# Changing a minibinder's interface with D-lyxose ketol-isomerase

The target was D-lyxose ketol-isomerase: MLRSELNEIIRAGEDFIASFGFKMPPFAAWSPADWRANKDRAGAIIGPRLGWDITDYGFGSFTKKGLLLFTVRNGTLDNLKRGTGMVYAEKIMISRANQLTPMHWHKMKTEDIIVRGGAPLEVKLYNVAADGVSIDRERPVTVMCDGLARTVAPGGTVVLEPGESITLEPGQAHAFWGKDGDCLIGEVSTVNDDETDNYFLEPVSRFPSVEEEAEAYRLIVPDYKGL

The starting binder was: QEEYKELAEEEALKVVEKLKEEEVSKELKELYEKYKNNPNFIIQAPNALDVDGKRYGLHVIITKDNVKIRVTDPEEGKEKVLVLTFKEYGLE

Co-folded model of the target and the binder:
Amino acid sequence: MLRSELNEIIRAGEDFIASFGFKMPPFAAWSPADWRANKDRAGAIIGPRLGWDITDYGFGSFTKKGLLLFTVRNGTLDNLKRGTGMVYAEKIMISRANQLTPMHWHKMKTEDIIVRGGAPLEVKLYNVAADGVSIDRERPVTVMCDGLARTVAPGGTVVLEPGESITLEPGQAHAFWGKDGDCLIGEVSTVNDDETDNYFLEPVSRFPSVEEEAEAYRLIVPDYKGL
Amino acid sequence: QEEYKELAEEEALKVVEKLKEEEVSKELKELYEKYKNNPNFIIQAPNALDVDGKRYGLHVIITKDNVKIRVTDPEEGKEKVLVLTFKEYGLE
Repeated sequence: MLRSELNEIIRAGEDFIASFGFKMPPFAAWSPADWRANKDRAGAIIGPRLGWDITDYGFGSFTKKGLLLFTVRNGTLDNLKRGTGMVYAEKIMISRANQLTPMHWHKMKTEDIIVRGGAPLEVKLYNVAADGVSIDRERPVTVMCDGLARTVAPGGTVVLEPGESITLEPGQAHAFWGKDGDCLIGEVSTVNDDETDNYFLEPVSRFPSVEEEAEAYRLIVPDYKGL
Repeated sequence: QEEYKELAEEEALKVVEKLKEEEVSKELKELYEKYKNNPNFIIQAPNALDVDGKRYGLHVIITKDNVKIRVTDPEEGKEKVLVLTFKEYGLE
């Protein structure tokens, strides 16, 4: 992906988020110069990998398969095991119209995906098979949506309108997209570990290859190693 | 949430040796070649193997530095992470 493409994705994302009145933490607006000025005191932002995150999953077409994310807060797996410190995560995400987040599941993470505004979110569901690495094509999937159960056939979908949410437990495989429009999505979860707790049904590359043909508008999480 | 117990290293190595007898998929090789020069490179891929009548889940994580393979025995609730070079895994 070109740096200028990342810049435009983030600018559009900022405007979309703001149109719903969602207030971002101050570091969401840091320029590269702001990051350089604050790097020595930003350990609690850099360490948990908070901030902007963009993926095309290695498929080379962000608008077809991709996601814009912002991690607002995150704990650690050590804290979760100890039951002290921060043991939860919060993200805001944008799925564009029919922009696929590929089928995946978590081994550890329980999450709620919450539609904050815009178009509905469509979520395709399977149970994970007994082998832990494939999908179960036979058993129906039951999920909790705002305290009420919904059941779909394997590969069936749940449509979430603004204000609705879905609880996704370990072993519930899901893919999602903005249904015919751009969707603002909140996520609250137990600790998020993008390195070890994402099981994709197809091979993916989680972080983009960036051609630095322009100056960065905002840093993304992978840029922090250059600070 | 219940943490998996440690799978014996010898058992995990046996599974990985069986995995190495299979060619790395064309899809995974193509993805590696496309992204291997990305300094933020992480590829995540599922796999599964039957070894001595037992089915293991595999989670392959390829980074700029190495290949990590999480070997899981879901019946016993045990797992082990092994680290390979790209050459050992069959990417080079």

All structures and binding outcomes here were computed, and none was measured.

## The second helix and the first two strands

Round 1 tried L31M in the binder's second helix, where leucine rested against the target's P203 and V204. With L31M, the binder was predicted to grip the target worse. No reliable bound arrangement emerged, so there were no new contacts to read. Methionine is also hydrophobic, but its longer, more flexible chain may have suited this patch less well.

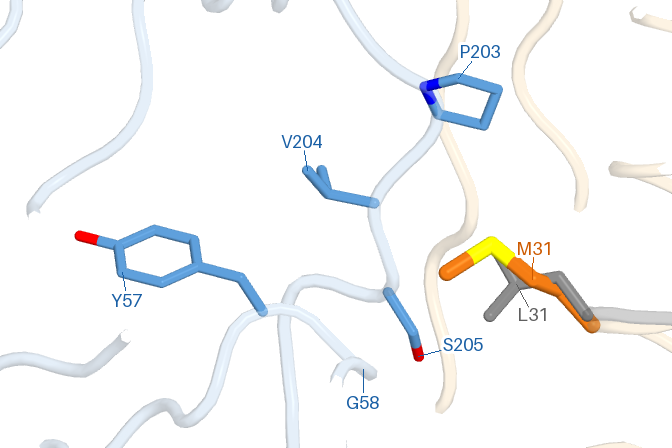
Binder change L31M near target P203 and V204, with the old side chain gray, the new one orange and target residues blue. These views use one predicted model apiece and draw its polar contacts as dashes; only those that persist from model to model count as bonds in the text.

Round 2 combined I42Y/H59M. On the binder's first strand, I42 touched target E195 and F207 and shared a backbone hydrogen bond with R206. On its second, H59 lay against target Y199 and hydrogen-bonded to the N198 backbone. In the prediction, this variant performed worse than the best design so far, and its placement was uncertain. Either tyrosine's bulk or the loss of histidine's hydrogen bond could have been responsible.

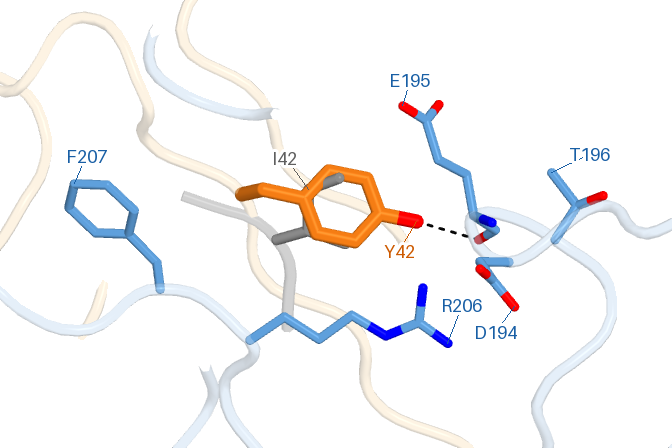
Binder change I42Y beside target E195, R206 and F207.

Round 3 tested I43E, at a first-strand position that contacted target S205. I43E made for a worse predicted binder, with no dependable docking. Isoleucine favors strands, and a charged replacement may have unsettled this one.

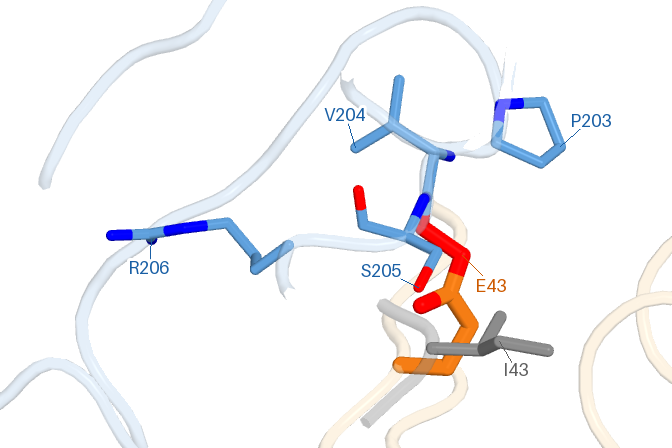
Binder change I43E near target V204, S205 and R206.

Round 4 paired L31N/E79L, replacing the leucine against target P203 and V204 and a fourth-strand glutamate that formed a salt bridge with target K107. The calculation flagged a possible affinity loss and gave no trustworthy complex. A hydrophobic contact and a charge pair were given up together, and either might have mattered.

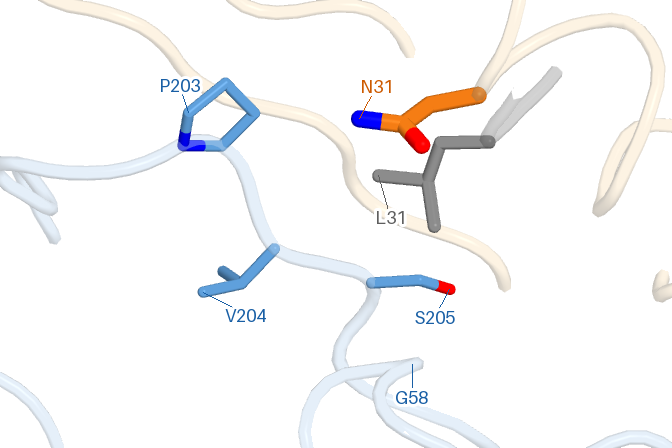
Binder change L31N near target P203 and V204.

## Loops and edges of the interface

Round 5 introduced N40E/L58E. The binder's loop residue N40 met target P222 and hydrogen-bonded to K225, while L58 on the second strand only grazed target V133. The computed verdict was that the pair destabilized binding. Glutamate near K225 looked reasonable on charge alone, but without a credible bound structure, the cause stayed unclear.

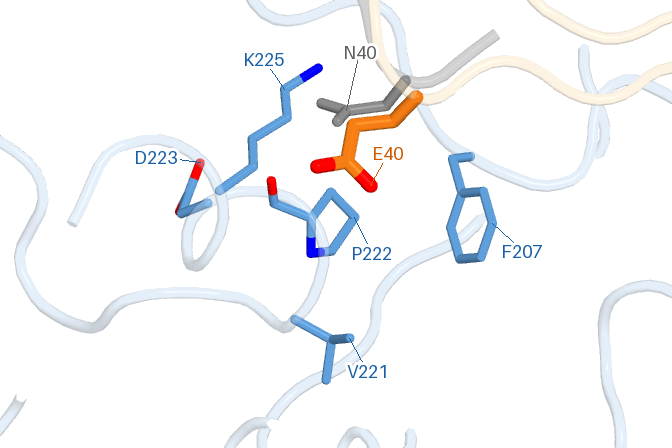
Binder change N40E, overlaid on the earlier design's pose, near target P222 and K225.

Round 6 tried Q1P/I43V. The binder's N-terminal Q1 brushed target M108, and I43 sat against target S205. The thing to know about this pair is that it weakened the predicted interaction, leaving the binding mode unresolved. Together with I43E, this hinted that position 43 needed isoleucine's full shape, although Q1P could have contributed.

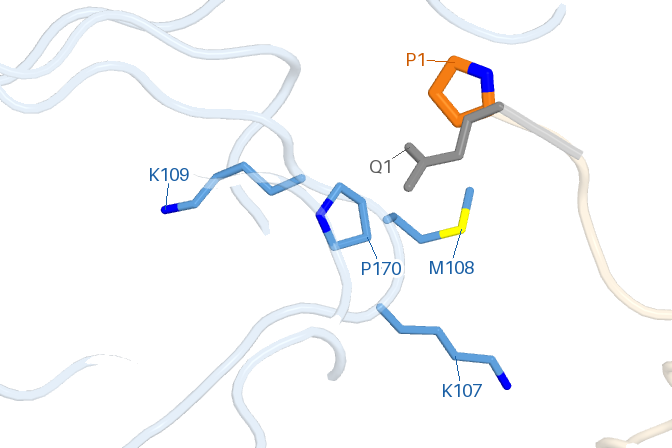
Binder change Q1P, overlaid on the earlier design's pose, near target K107 and M108.

Round 7 combined P74M/E79A. The binder's loop residue P74 touched target D131, and E79 paired with target K107. With these changes, the modelled grip was worse and the docking unreliable. Removing the salt bridge had again accompanied a loss, but freeing a proline-constrained loop was also a plausible cause.

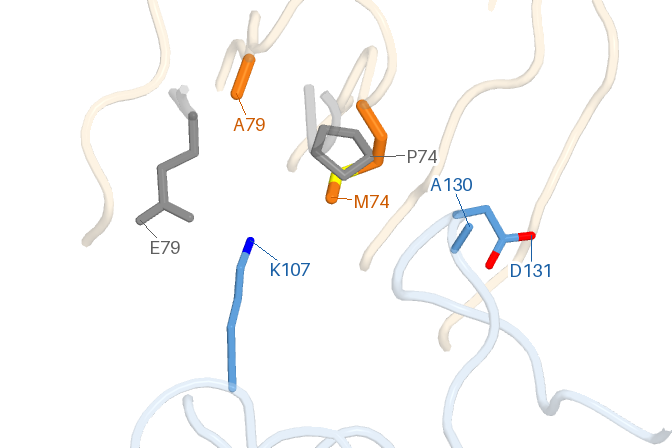
Binder changes P74M/E79A with target K107, A130 and D131.

Round 8 tested Q1E/K34F. Binder Q1 skimmed target M108, and K34 in the second helix lightly met target G58, F59 and G60. The variant was predicted to perform worse than the best design so far and found no convincing placement. Such faint original contacts did not explain the loss.

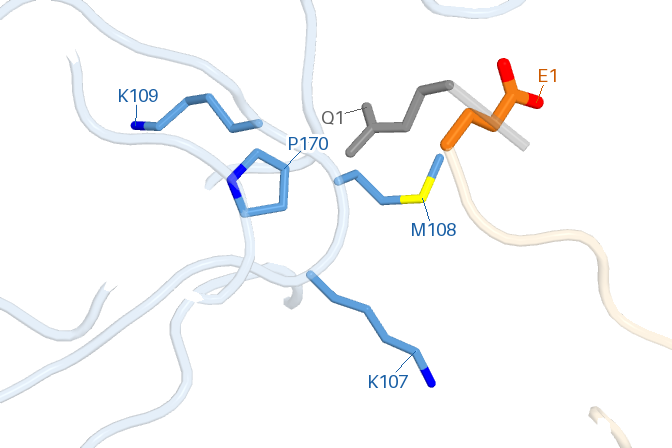
Binder change Q1E near target K107, M108 and K109.

Round 9 paired N38Q/L58F. The binder's loop residue N38 hydrogen-bonded to the target's P208 backbone and touched S209, while L58 just reached target V133. This made for a worse binder in the model, with no well-defined complex. Glutamine's extra methylene might have misplaced the amide, or phenylalanine might have crowded its neighbors.

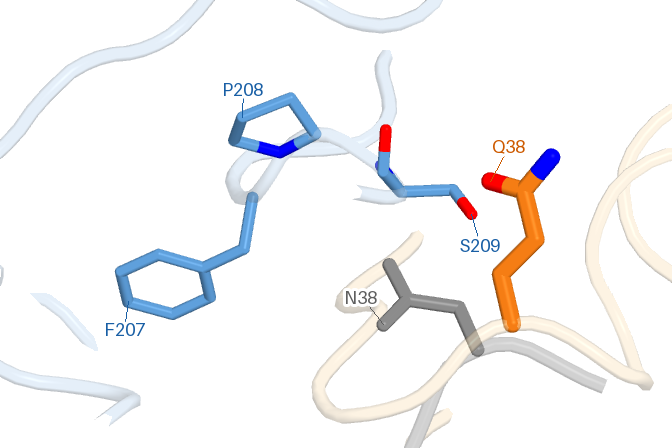
Binder change N38Q beside target F207, P208 and S209.

Round 10 introduced L28K/R55F. Binder L28, in the second helix, grazed target P203, and R55 on the second strand formed a salt bridge with target D131. The prediction flagged a possible drop in affinity and could not settle on a pose. Phenylalanine cannot balance aspartate's charge, which offered one explanation, though L28K also put a charge in place of a hydrophobic side chain.

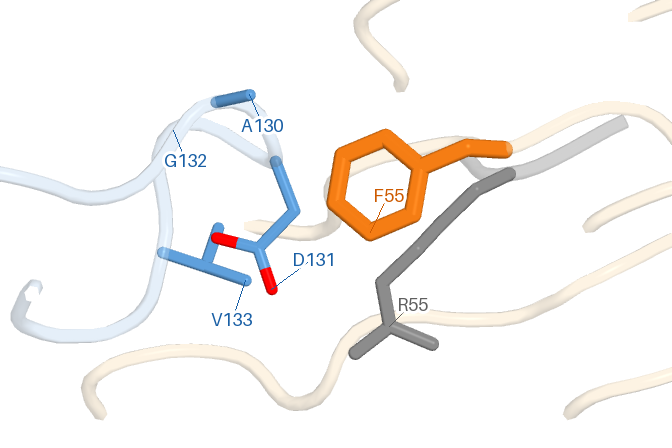
Binder change R55F, overlaid on the earlier design's pose, near target D131 and V133.

## The first strand and its neighbors

Round 11 tested N47Y, at a first-strand position that made only glancing contact with target V133. The computed verdict was that it strongly stabilized binding, and it became the best design so far. Tyrosine itself still only brushed V133. Elsewhere, binder I42 gained contact with target R206, and binder Q44 met target Y199 and hydrogen-bonded to the F200 backbone, letting go of the E195 backbone. Binder Y35 lost contact with target S209, and binder N40 lost its hydrogen bond to target K225. The benefit was probably indirect: tyrosine favors strands more than asparagine does and may have steadied the binding surface.

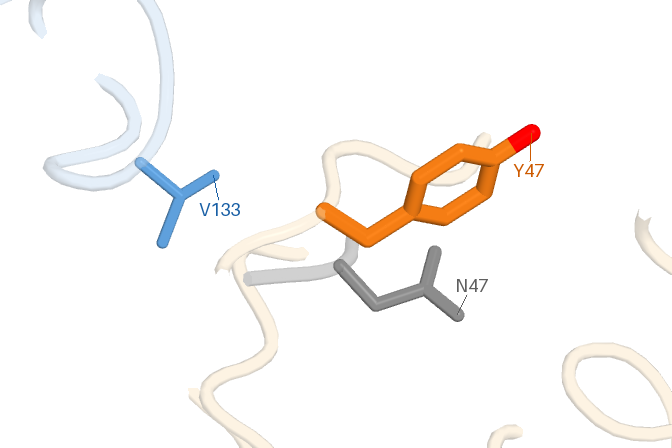
Binder change N47Y near target V133.

Round 12 added Y35H/H59K to the N47Y design. Binder Y35, in the second helix, touched target G58 and S205 and hydrogen-bonded to the G58 backbone. Binder H59 still engaged target N198 and Y199. The main point about this pair is that it greatly weakened the predicted interaction. H35 kept the contacts but lost the hydrogen bond, while K59 kept histidine's partners and added a bond to the target's T196 backbone. Binder Q44 traded its Y199 contact and F200 bond for a bond to the target's D194 backbone. A flexible, charged lysine may have fitted poorly, but this round could not separate the changes.

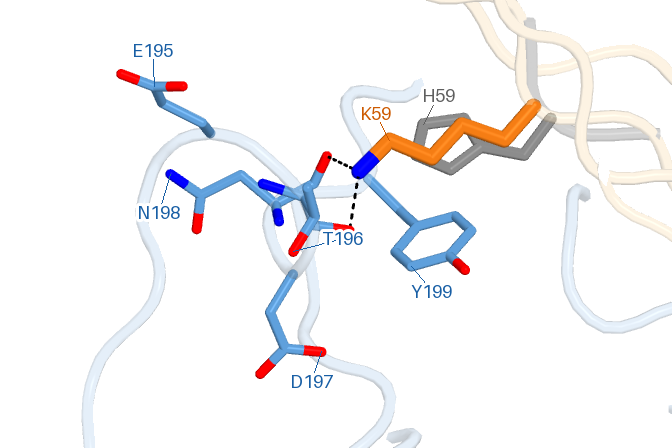
Binder change H59K beside target T196, N198 and Y199.

Round 13 tried F41M/Q44Y. The binder's loop residue F41 grazed target S205. On the first strand, Q44 touched target Y199, F200 and V204, bonding to the F200 backbone and pairing backbone to backbone with V204. With these changes, the binder was predicted to grip far worse. M41 made no lasting contact. Y44 kept the V204 pairing, bonded to the target's D194 backbone and spread across E195, N198, F200 and R206, while binder P46 lost contact with target W105. The ring may have displaced its neighbors, or removing F41 may have loosened the binder's fold.

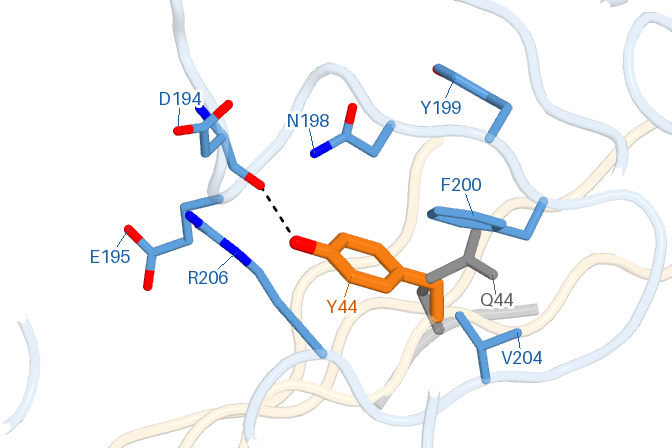
Binder change Q44Y among target D194, E195, N198, F200, V204 and R206.

Round 14 combined Y35H/P46V. Binder Y35 had its contacts with target G58 and S205, and P46 on the first strand lay against target W105, V133 and F200. The variant performed better in the prediction than the best design so far, and both changes were carried forward with N47Y. V46 kept W105 and V133 and exchanged F200 for Y199. Valine suits a strand better than proline and remains hydrophobic, a plausible advantage here, though P46V was never tested alone. H35 lost the G58 bond and Q44 shifted just as in round 12, which pointed toward H59K as that round's likelier problem.

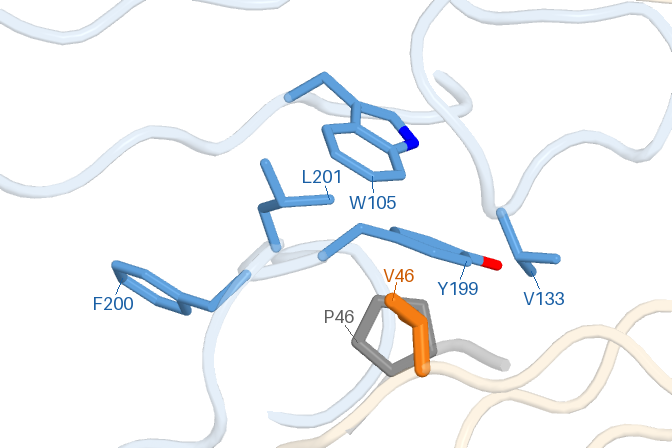
Binder change P46V near target W105, V133, Y199 and F200.

## Contacts along the target's 194–209 loop and near D131

Round 15 tested L28F/P74T. Binder L28 by then had no persistent target contact, and P74 touched target D131. The pair made for an essentially unchanged predicted binder and was not kept. F28 reached target P203, and T74 retained the D131 contact. Binder H35 gained a hydrogen bond to target S209, but binder Q44 lost its bond to target D194, and binder I61 left target T196. Gains and losses may have cancelled, and proline did not appear essential at 74 in this background.

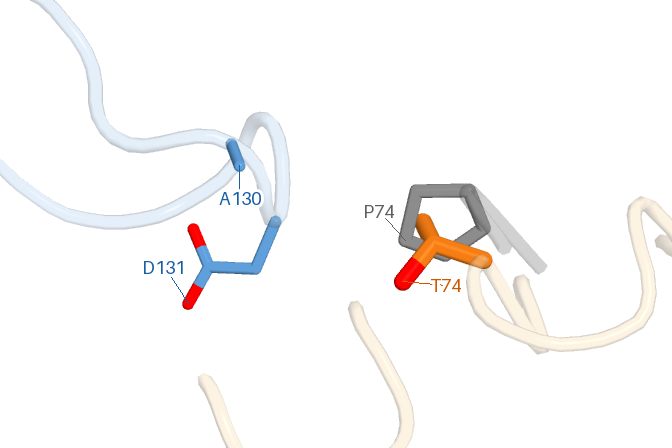
Binder change P74T beside target A130 and D131.

Round 16 paired F41E/Q44E. Binder F41 brushed target S205, while Q44 bonded to the target's D194 backbone and paired with V204. The calculation flagged a possible large affinity loss. Yet E41 hydrogen-bonded to S205, and E44 kept the V204 pairing and formed a salt bridge with target R206. The D194 bond disappeared, as did one from binder K34 to the target's G58 backbone. Glutamate lacks glutamine's amide donor and may have been unwelcome near the acidic D194 and E195. As in round 13, however, losing F41 could have been to blame.

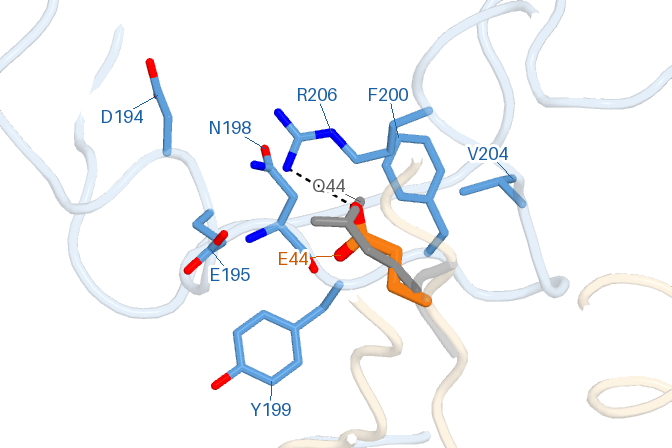
Binder change Q44E among target D194, E195, F200, V204 and R206.

Round 17 introduced I42L/K64P. Binder I42 touched target F207 and shared its backbone hydrogen bond with R206, while the loop residue K64 had no regular target contact. The computed verdict was that the pair stabilized binding, and it joined the best design so far. L42 kept the old interactions and added contacts with target E195 and R206. Binder I61 also reached E195, although H35 left target G58. Leucine may have filled this space better without the bulk of the earlier tyrosine. P64 stayed away from the target but could have helped by stiffening its loop.

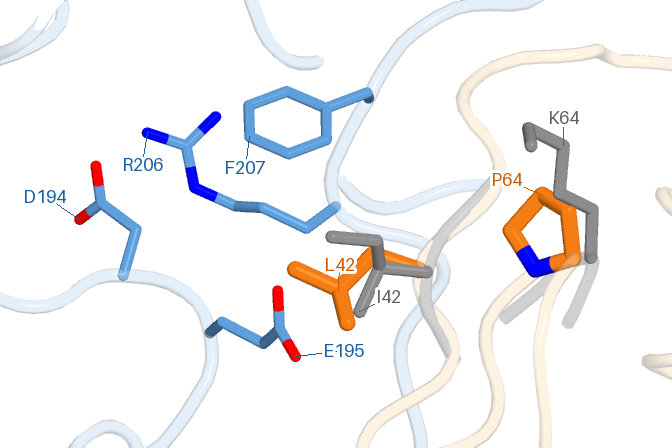
Binder changes I42L/K64P, with target D194, E195, R206 and F207 drawn.

Round 18 tried L31E/P39D. Binder L31 rested on target P203, and the loop residue P39 only just reached target K225. What matters about this pair is that it weakened the predicted interaction, so it was dropped. E31 merely grazed P203, and D39 came away with no salt bridge to K225. The reduced hydrophobic contact fitted the earlier losses at position 31, although P39D may have shared the blame.

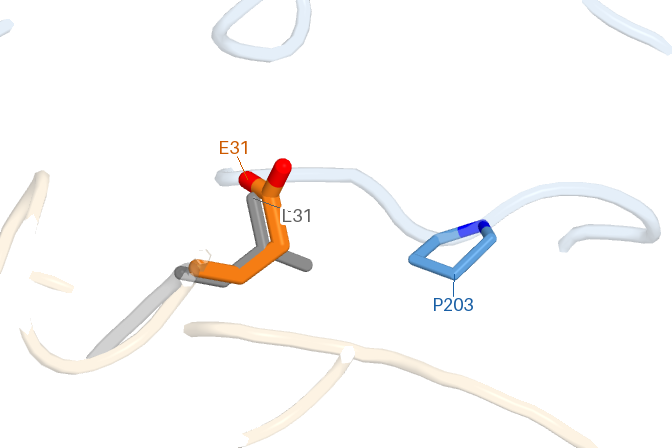
Binder change L31E near target P203.

## The complete interface

The overall best design came from round 17 and carried Y35H/I42L/P46V/N47Y/K64P: QEEYKELAEEEALKVVEKLKEEEVSKELKELYEKHKNNPNFLIQAVYALDVDGKRYGLHVIITPDNVKIRVTDPEEGKEKVLVLTFKEYGLE

It was predicted to bind far better than the starting design, with a confidently modelled interface.

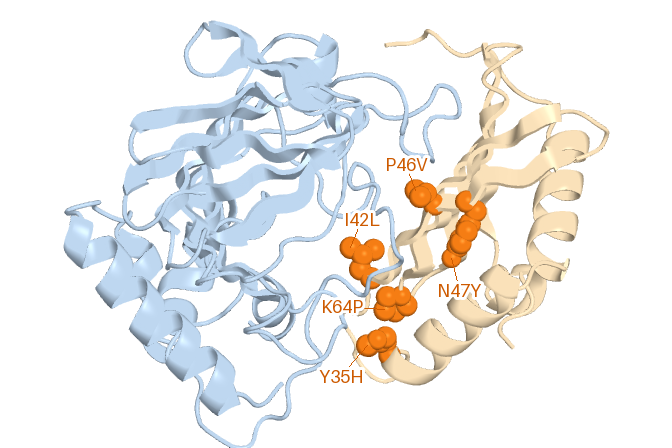
The final complex, with the target pale blue, the binder pale orange and side chains that differ from the start shown as orange spheres.

The predictions favored a binder whose first strand lay along the target's 194–209 loop, with binder positions 42 and 44 pairing backbone to backbone with target R206 and V204. They favored leucine at 42 against target E195, R206 and F207, a neutral amide at 44 bonding to the D194 and E195 backbone, and valine at 46 against W105, V133 and Y199. Isoleucine at 43 and tyrosine at 47 seemed to support this strand. N47Y was the only gain traceable to a single change.

Around that strand, the favored binder kept L31 on target P203, N38 on the F207 and P208 backbone, N40 by K225, and H59 against N198 and Y199. It also kept salt bridges from binder R55 to target D131 and from binder E79 to target K107. Binder positions 28, 35 and 74 tolerated some variation.

The predictions argued against replacing binder L31 or I43. Less certainly, because the changes came in pairs, they disfavored tyrosine at 42, methionine or lysine at 59, replacing F41 or Q44, and removing either salt bridge. Extra contacts alone were a poor guide, since several variants gained a hydrogen bond or salt bridge and were still predicted to bind far worse.